Designing a minibinder against TrmO

The target is the bacterial tRNA (N6-threonylcarbamoyladenosine(37)-N6)-methyltransferase TrmO.

Target sequence: MDDRVFEIFPVGFVRKRRGNVKIEISKPFLEGLEGIEAFSQIIVLWWFDRNDSPDKRSILKVHPMGDKSNPLRGVFATRSPVRPNLLGLSVCRLLDIRGSVLKLDAIDAFDGTPVIDIKPCSTEEGEMIGKRLA

Starting binder: SEEDEVLDRFDDFIDQLDEVARKGIFSSDTVDYMIYTLMDLAEKASDPEFAKEIREIIKELQKIFGSKISDKERLKQLRKLLKRAKRVLRKFRQ

In silico complex, binder last:
């Protein structure tokens, strides 16, 4: 059994106020934004920090939508926010960039949510991944 | 207090629901995350009437996203649910 543990840490935080959705990138990581302005869409990986407890991270099967009338399903066949590694994923339109701040159209995370990573996204990839109804 | 924290997190849920209802942009991550947030709040709420209202909102979300209805109808139902959730927050904050 591979027992290795890997460290992750936030590179920024979600900021939401009066309908405005932004990511504020922390100072040590600002150089990582160079060139991101070439992309209209980005993939944002963030952390379900409100579920970060041993009990919730040990869950491997859930009823979809928390509805016990649905058969249990393995968490990897769902987008459950309770799971071993608490990664959330959003495809966002990058509307503007001002210094350390990325303005977005929307994101699936609450205000103050830690952002773990950002990757560029082609329009085709974004359409395949995001804006899906459950 | 613990109850103030529950109310603040319920307000966060309302903000997320408002974003979904106004913009029509969300993923299944959003749906599950809203429901699991409310499930946690219902367990932590000390006022049994507040917990009951939270559980009713969960049932409505499950119905809205589990039903075979149009996107237009889904957004209409979400806007109704948003109004209900705001009334619940006002009731239990004051």
């Amino acid at each position: 059994m591979d027992d290795r543990v890997f460290e992750i840490f936030p590179v920024g935080f979600v900021r939401k106020r009066r309908g405005n959705v932004k990511i504020e990138i922390s100072k040590p990581f600002l150089e990582g934004l160079e060139g991101i302005e070439a992309f209209s869409q980005i993939i944002v990986l963030w952390w379900f920090d409100r579920n970060d407890s041993p009990d919730k991270r040990s869950i491997l099967k859930v009823h979809p939508m928390g509805d016990k009338s649905n058969p249990l399903r393995g968490v990897f066949a769902t987008r459950s926010p309770v799971r071993p590694n608490l990664l959330g994923l959003s495809v966002c339109r990058l509307l503007d960039i001002r210094g350390s701040v990325l303005k977005l159209d929307a994101i699936d995370a609450f205000d103050g949510t830690p952002v773990i990573d950002i990757k560029p996204c082609s329009t085709e990839e974004g359409e395949m991944i995001g804006k899906r109804l459950a | 207090s613990e109850e103030d924290e529950v109310l603040d997190r319920f307000d966060d849920f309302i903000d997320q629901l408002d974003e979904v209802a106004r913009k029509g942009i969300f993923s299944s991550d959003t749906v599950d995350y809203m429901i699991y947030t409310l499930m946690d709040l219902a367990e932590k709420a000390s006022d049994p009437e507040f917990a009951k209202e939270i559980r009713e909102i969960i049932k409505e979300l499950q119905k809205i996203f589990g039903s075979k209805i149009s996107d237009k109808e889904r957004l209409k139902q979400l806007r109704k649910l948003l109004k209900r959730a705001k009334r619940v927050l006002r009731k239990f904050r004051q």

All structures and binding effects here are computed, and none has been measured.

1. Does I25V/Y33W help or hurt binding? It is predicted to hurt, so the starting design remains the incumbent. The binder's Tyr33 lies against the target's Trp46, Phe48, Pro81 and Phe110, whereas tryptophan misses Trp46 and may fit this hydrophobic patch less well. In the binder's loop, Val25 trades the target's Asp105 and Ala106 for Arg132.

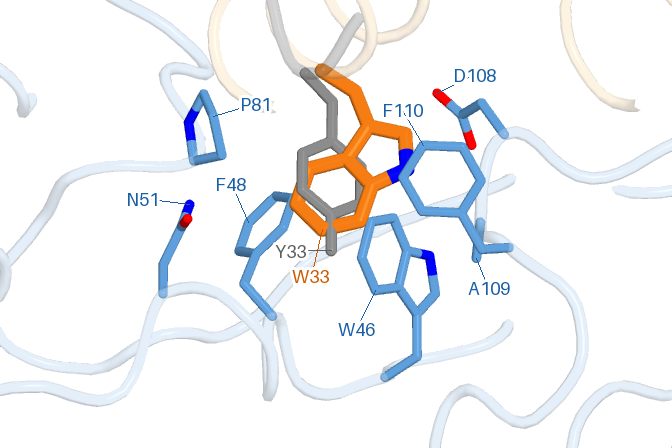
Y33W near the target's Trp46, Phe48 and Phe110, with the old side chain gray, the new one orange and target residues blue. Each close-up shows one of several predicted models, with close polar atoms joined by dashes; the text counts only contacts that most of the models share.

2. Which binds more strongly, I25M/D32E/Y33F or the incumbent? They look equivalent in the model, and the incumbent stays. In the binder's second helix, Phe33 keeps all three aromatic partners, while the longer Glu32 reaches a hydrogen bond with the target's Met65 backbone. Lost hydrogen bonds from the binder's Lys23 and Ser27 may offset the gain.

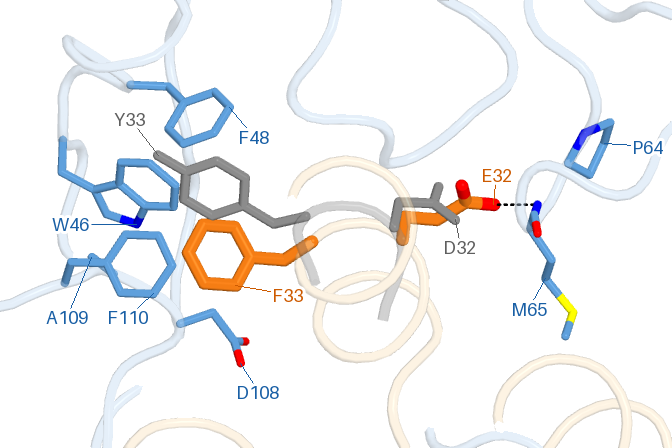
Y33F and D32E with the target's Trp46, Phe48, Met65 and Phe110.

3. What happens when the binder carries F13L/E19G/S27D? Predicted binding deteriorates sharply. Glycine removes the salt bridge from the binder's first helix to the target's Lys16. Asp27 replaces hydrogen bonds to the target's Asp108 with a nearby like charge. Either could be costly, while position 13 only grazes the target before and after.

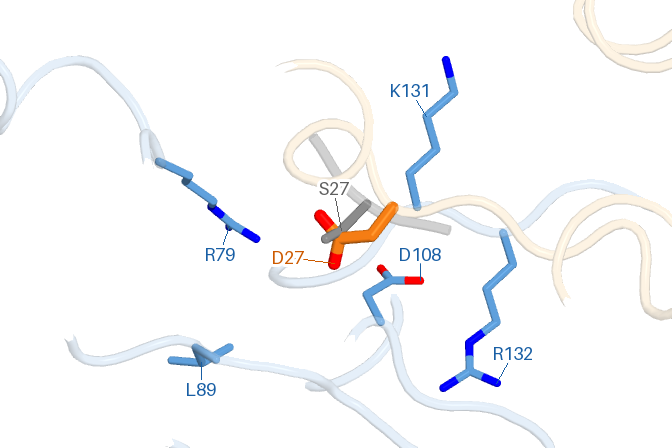
S27D near the target's Asp108.

4. In the model, does D32E/Y36F/T37F tighten or loosen the complex? Neither, so nothing is carried forward. Glu32 again bonds to the target's Met65 backbone, Phe36 keeps the tyrosine's contacts with the target's Gly66, Pro81 and Val82, and Phe37 adds the target's Arg50. The extra contacts bring no clear net benefit.

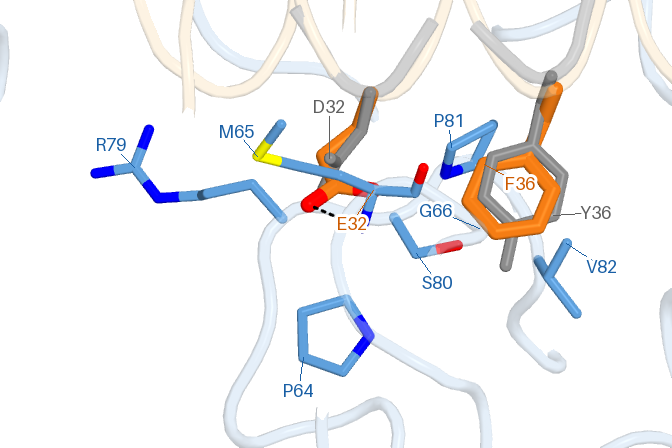
Y36F and D32E with the target's Met65, Gly66, Pro81 and Val82.

5. Is complex formation favored or disfavored by Q16L/I25M/D32E? It is favored in the prediction, and this variant becomes the incumbent. The binder's Gln16 hydrogen-bonded to the target's Lys16 and Ile107 backbone; leucine gives up those bonds and rests against the target's Asp108 and Phe110. The other two substitutions appeared in the level result of step 2, which hints that a nonpolar side chain suits this spot, though leucine is never tested alone.

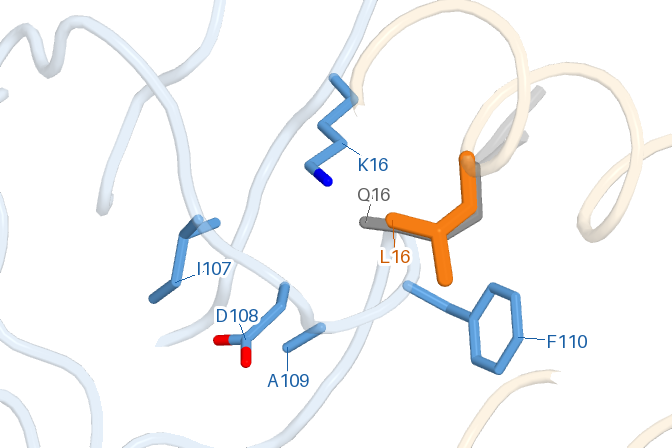
Q16L with the target's Lys16, Ile107, Asp108 and Phe110.

6. Does F13L/K23A/M25W help or hurt? The model says it hurts. The binder's Lys23 and Met25 both touched the target's Ala106, and neither replacement does. The binder's loop instead engages the target's tail, from Lys131 to Leu133, where new backbone hydrogen bonds apparently fail to compensate.

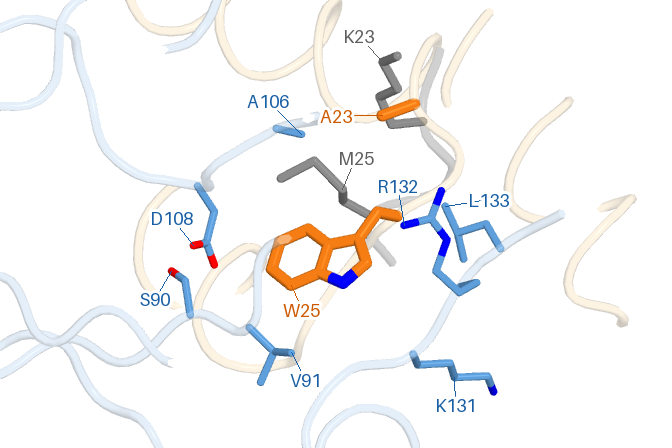
M25W and K23A with the target's Ala106, Asp108 and Arg132.

7. How does F13Y/M25A/Y33N rank against the incumbent? The incumbent is predicted to bind more strongly. Tyr13 gains contact with the target's Phe110, but Ala25 hardly reaches the target's Ala106, and Asn33 loses the target's Trp46 and Phe110. A small polar side chain is probably a poor match for that aromatic patch.

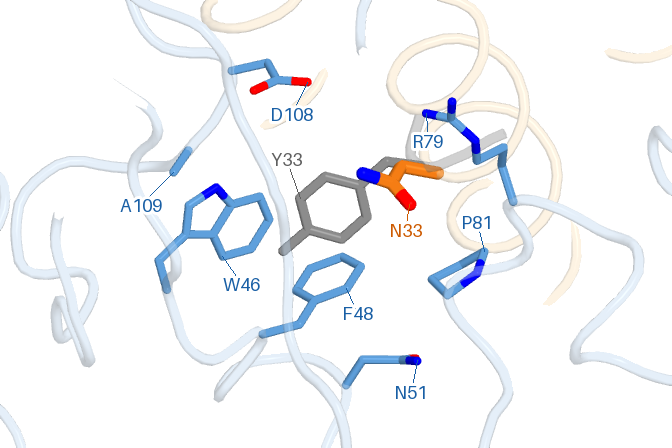
Y33N near the target's Trp46, Phe48 and Pro81.

8. What becomes of binding with E19N/M25L/R74H? It is expected to weaken greatly. The incumbent's Glu19 pairs with the target's Lys16, touches Ala106 and hydrogen-bonds to the Ile107 backbone. Shorter, neutral asparagine merely brushes them, a plausible cause of the drop. Leu25 also leaves the target's Ala106, and His74 makes little contact.

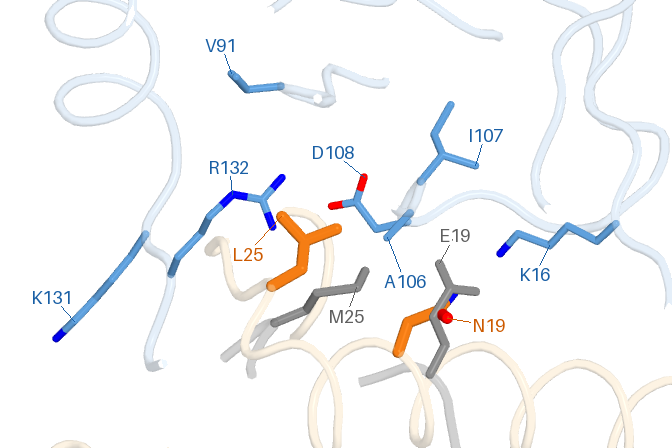
E19N and M25L with the target's Lys16, Ala106, Ile107 and Arg132.

9. Does Y33M/G66I tighten or loosen the modelled complex? It loosens it. Met33 is hydrophobic but, like tryptophan earlier, fails to touch the target's Trp46, suggesting that shape matters too. Ile66, in the binder's third helix, has no lasting contact with the target.

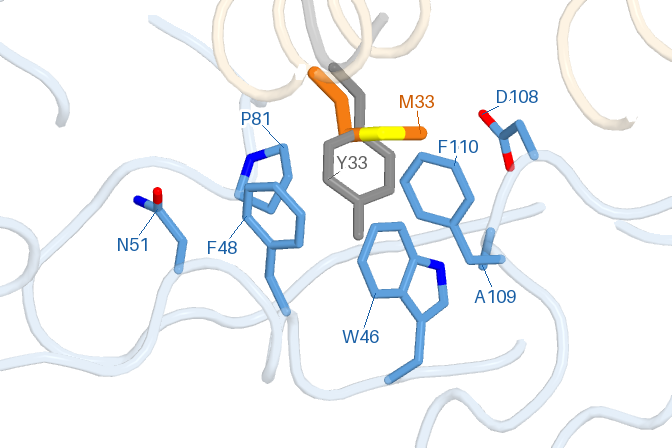
Y33M near the target's Trp46, Phe48, Pro81 and Phe110.

10. Does Y33F/M39Q favor or disfavor the complex? It is predicted to favor it, and becomes the incumbent. Phe33 keeps all the tyrosine's packing partners and adds the target's Asp108, so the hydroxyl seems dispensable. Where the binder's Met39 simply touched the target's Gly66, glutamine hydrogen-bonds to its backbone. The gain cannot be assigned to either substitution alone.

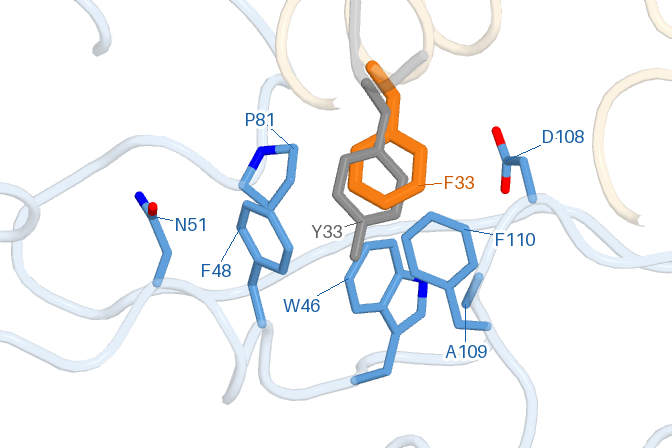
Y33F with the target's Trp46, Phe48, Pro81, Asp108 and Phe110.

11. Is K23R/E32N/I35F a help or a hindrance? It is a severe hindrance in the prediction, which finds no reliable bound arrangement. The incumbent's Lys23 forms a salt bridge with the target's Asp105, and its Glu32 and Ile35 both meet the target's Met65. Shortening one of that pair while enlarging the other might spoil the fit, but there are no dependable new contacts to check.

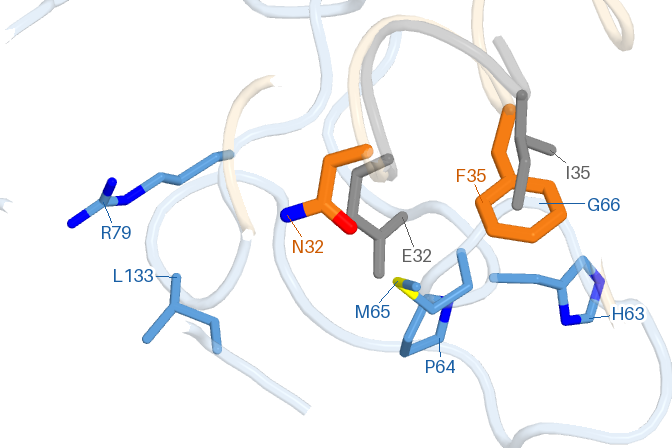
E32N and I35F near the target's Pro64, Met65 and Gly66.

12. Which is the stronger binder, E19A/Q39F or the incumbent? The incumbent, by a wide predicted margin. Ala19 cannot pair with the target's Lys16, and Phe39 touches the target's Gly66 without hydrogen-bonding to it. The binder shifts and its Asp15 takes up a salt bridge with that lysine, apparently an inadequate replacement.

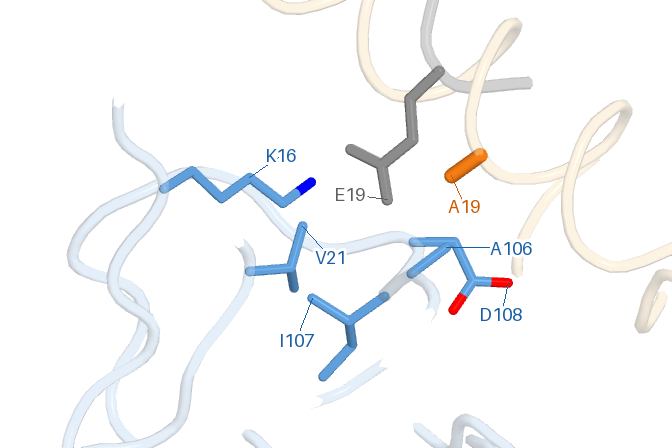
E19A near the target's Lys16, Ala106 and Ile107.

13. What happens to binding with D12Y/L16Q/E19K? It is predicted to deteriorate badly, and the model cannot place the binder with any certainty. The substitutions remove the acids that paired with the target's Arg50 and Lys16, along with the leucine beside its Phe110. Lys19 would also face the target's Lys16, where repulsion is likely.

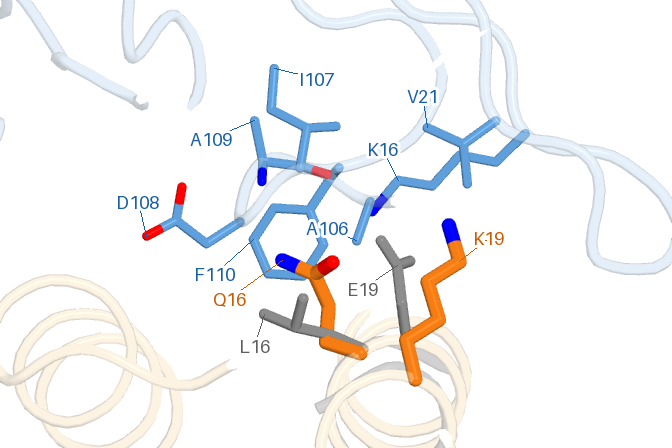
E19K and L16Q, laid onto the earlier design's pose, with the target's Lys16, Asp108 and Phe110.

14. Does V31A/T37S/D40S make the computed complex tighter or looser? Tighter, and it becomes the incumbent. These smaller side chains in the second helix all keep their target partners: Ala31 touches Met65, Ser37 touches Phe110, and Ser40 replaces a salt bridge to Lys56 with a hydrogen bond. The binder's Phe33 and Tyr36 gain the target's Ala109 and Val62, respectively, so less bulk may let the helix seat better.

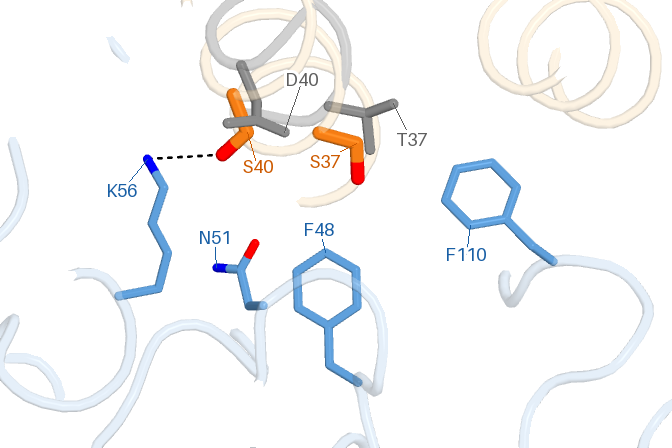
D40S and T37S with the target's Lys56 and Phe110.

15. Is association favored or disfavored by E19L/F33N/Y36F? It is strongly disfavored in the model. Leu19 touches the target's Val21 and Ala106 but has no salt bridge. Asn33 bonds to the target's Asp108 backbone yet loses Phe48 and Phe110, and Phe36 lacks the tyrosine's bond to the target's His63 backbone. Since Y36F appeared in the level result of step 4, the other two are likelier causes.

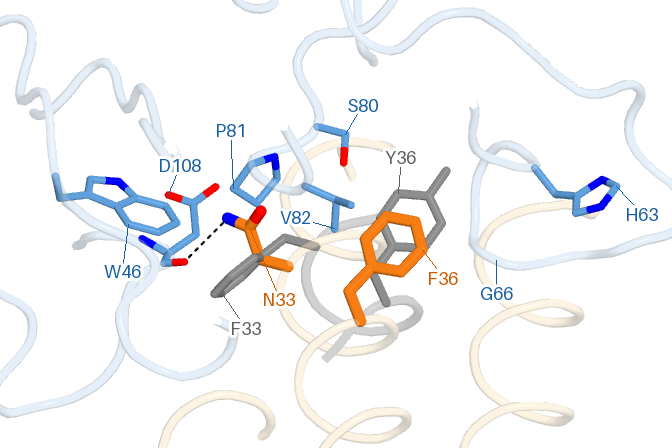
Y36F and F33N with the target's Trp46, His63, Val82 and Asp108.

16. Does E19Y/T30H help or hurt the binder? It is predicted to hurt a great deal. His30 preserves the threonine's hydrogen bond to the target's Asp108. Tyr19 bonds to the target's backbone at Asp105 and Ile107, but the salt bridge to Lys16 disappears, as does the one between the binder's Lys23 and the target's Asp105. Backbone bonds seem a poor exchange for these charge pairs.

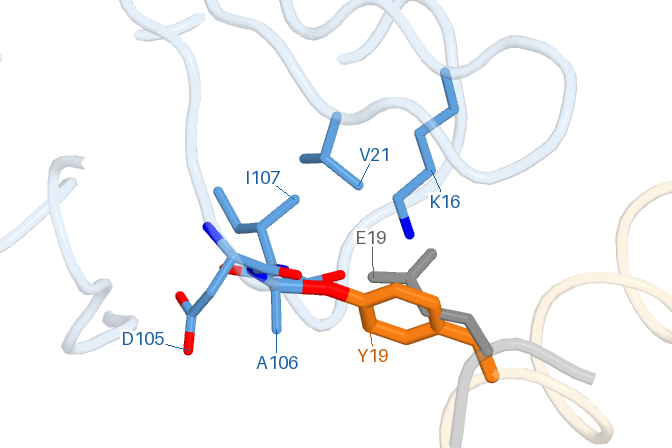
E19Y with the target's Lys16, Val21, Asp105 and Ile107.

17. Where does F13A/E32Y/Q39K rank beside the incumbent? Far below it in predicted strength. Tyr32 keeps the bond to the target's Met65 backbone and spreads across Thr78, Arg79 and Ser80. However, Lys39 loses the bond to the target's Gly66, and the binder's Ser40 releases the target's Lys56. Ala13 might weaken the binder's own packing, but the contacts do not readily explain so large a drop.

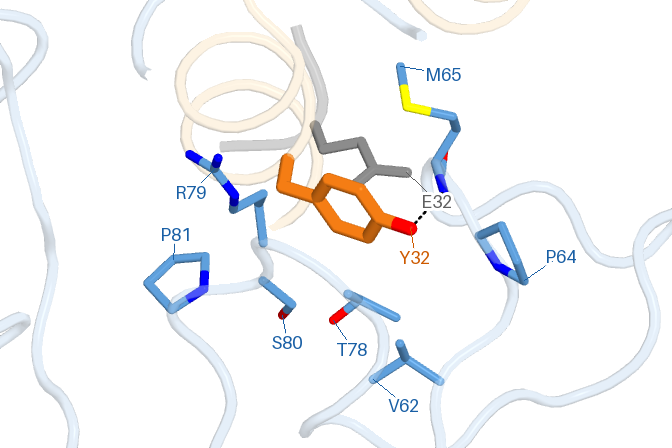
E32Y with the target's Pro64, Met65, Thr78, Arg79 and Ser80.

18. What does F33M/F65L do to binding? Predicted binding falls steeply. Met33 loses the target's Trp46, Asp108 and Ala109, while the binder's position 65 only skims the target's Met65 with either side chain. As in step 9, a flexible chain seems unable to stand in for the ring.

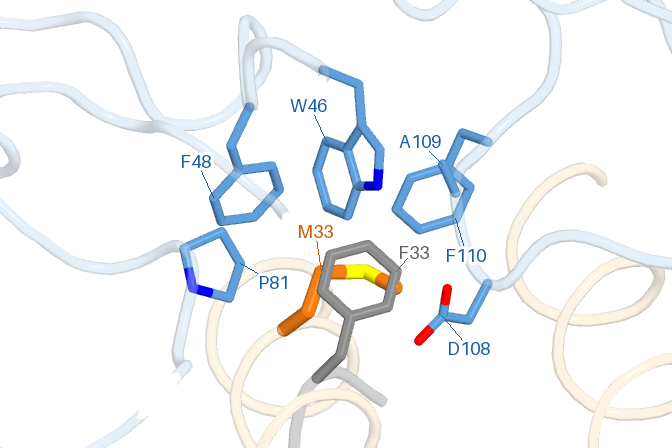
F33M near the target's Trp46, Phe48, Asp108, Ala109 and Phe110.

19. Does Y36V/S37V tighten or loosen the predicted complex? It loosens it. Val36 touches the target's Phe48 and Val82 but loses Val62, Gly66, Ser80 and the His63 backbone bond, so it is probably too short for this site. Val37 meets the target's Phe110 just as serine did.

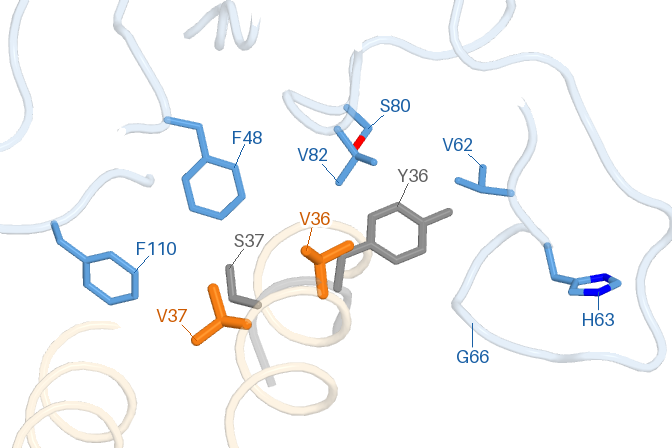
Y36V and S37V with the target's Phe48, Val62, His63, Val82 and Phe110.

The best design is the incumbent from step 14, carrying Q16L/I25M/V31A/D32E/Y33F/T37S/M39Q/D40S. It is predicted to bind far better than the start, with a confidently modelled interface.

Final binder: SEEDEVLDRFDDFIDLLDEVARKGMFSSDTAEFMIYSLQSLAEKASDPEFAKEIREIIKELQKIFGSKISDKERLKQLRKLLKRAKRVLRKFRQ

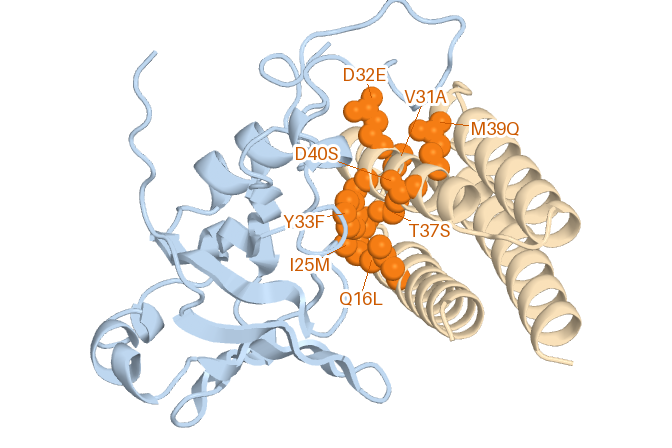
The final complex, with the target pale blue, the binder pale orange and side chains that differ from the start as orange spheres.

What does TrmO want from a binder? The predictions favor an interface carried by the first two helices and their connecting loop. In the first helix, they favor Glu19 opposite the target's Lys16: every variant replacing it fares far worse, although each also carries other substitutions. Around it, the best design pairs Asp12 with the target's Arg50 and Lys23 with its Asp105, sets nonpolar Leu16 against its Phe110, and lays Met25 along its Ala106.

In the second helix, the predictions favor phenylalanine or tyrosine at position 33, the only residues tried that touch the target's Trp46, Phe48 and Phe110 together, and an aromatic ring at 36. Glu32 and Gln39 supply hydrogen bonds to the target's backbone at Met65 and Gly66, while Asp29 pairs with its Arg79 and Thr30 bonds to its Asp108. Small side chains at 31, 37 and 40 are favored as a set.

The predictions argue against removing or reversing the charge at 19, placing tryptophan, methionine or asparagine at 33, and shrinking 36 to valine. More tentatively, they discourage an acid at 27 beside the target's Asp108, and loop changes that abandon the target's Ala106 for its tail.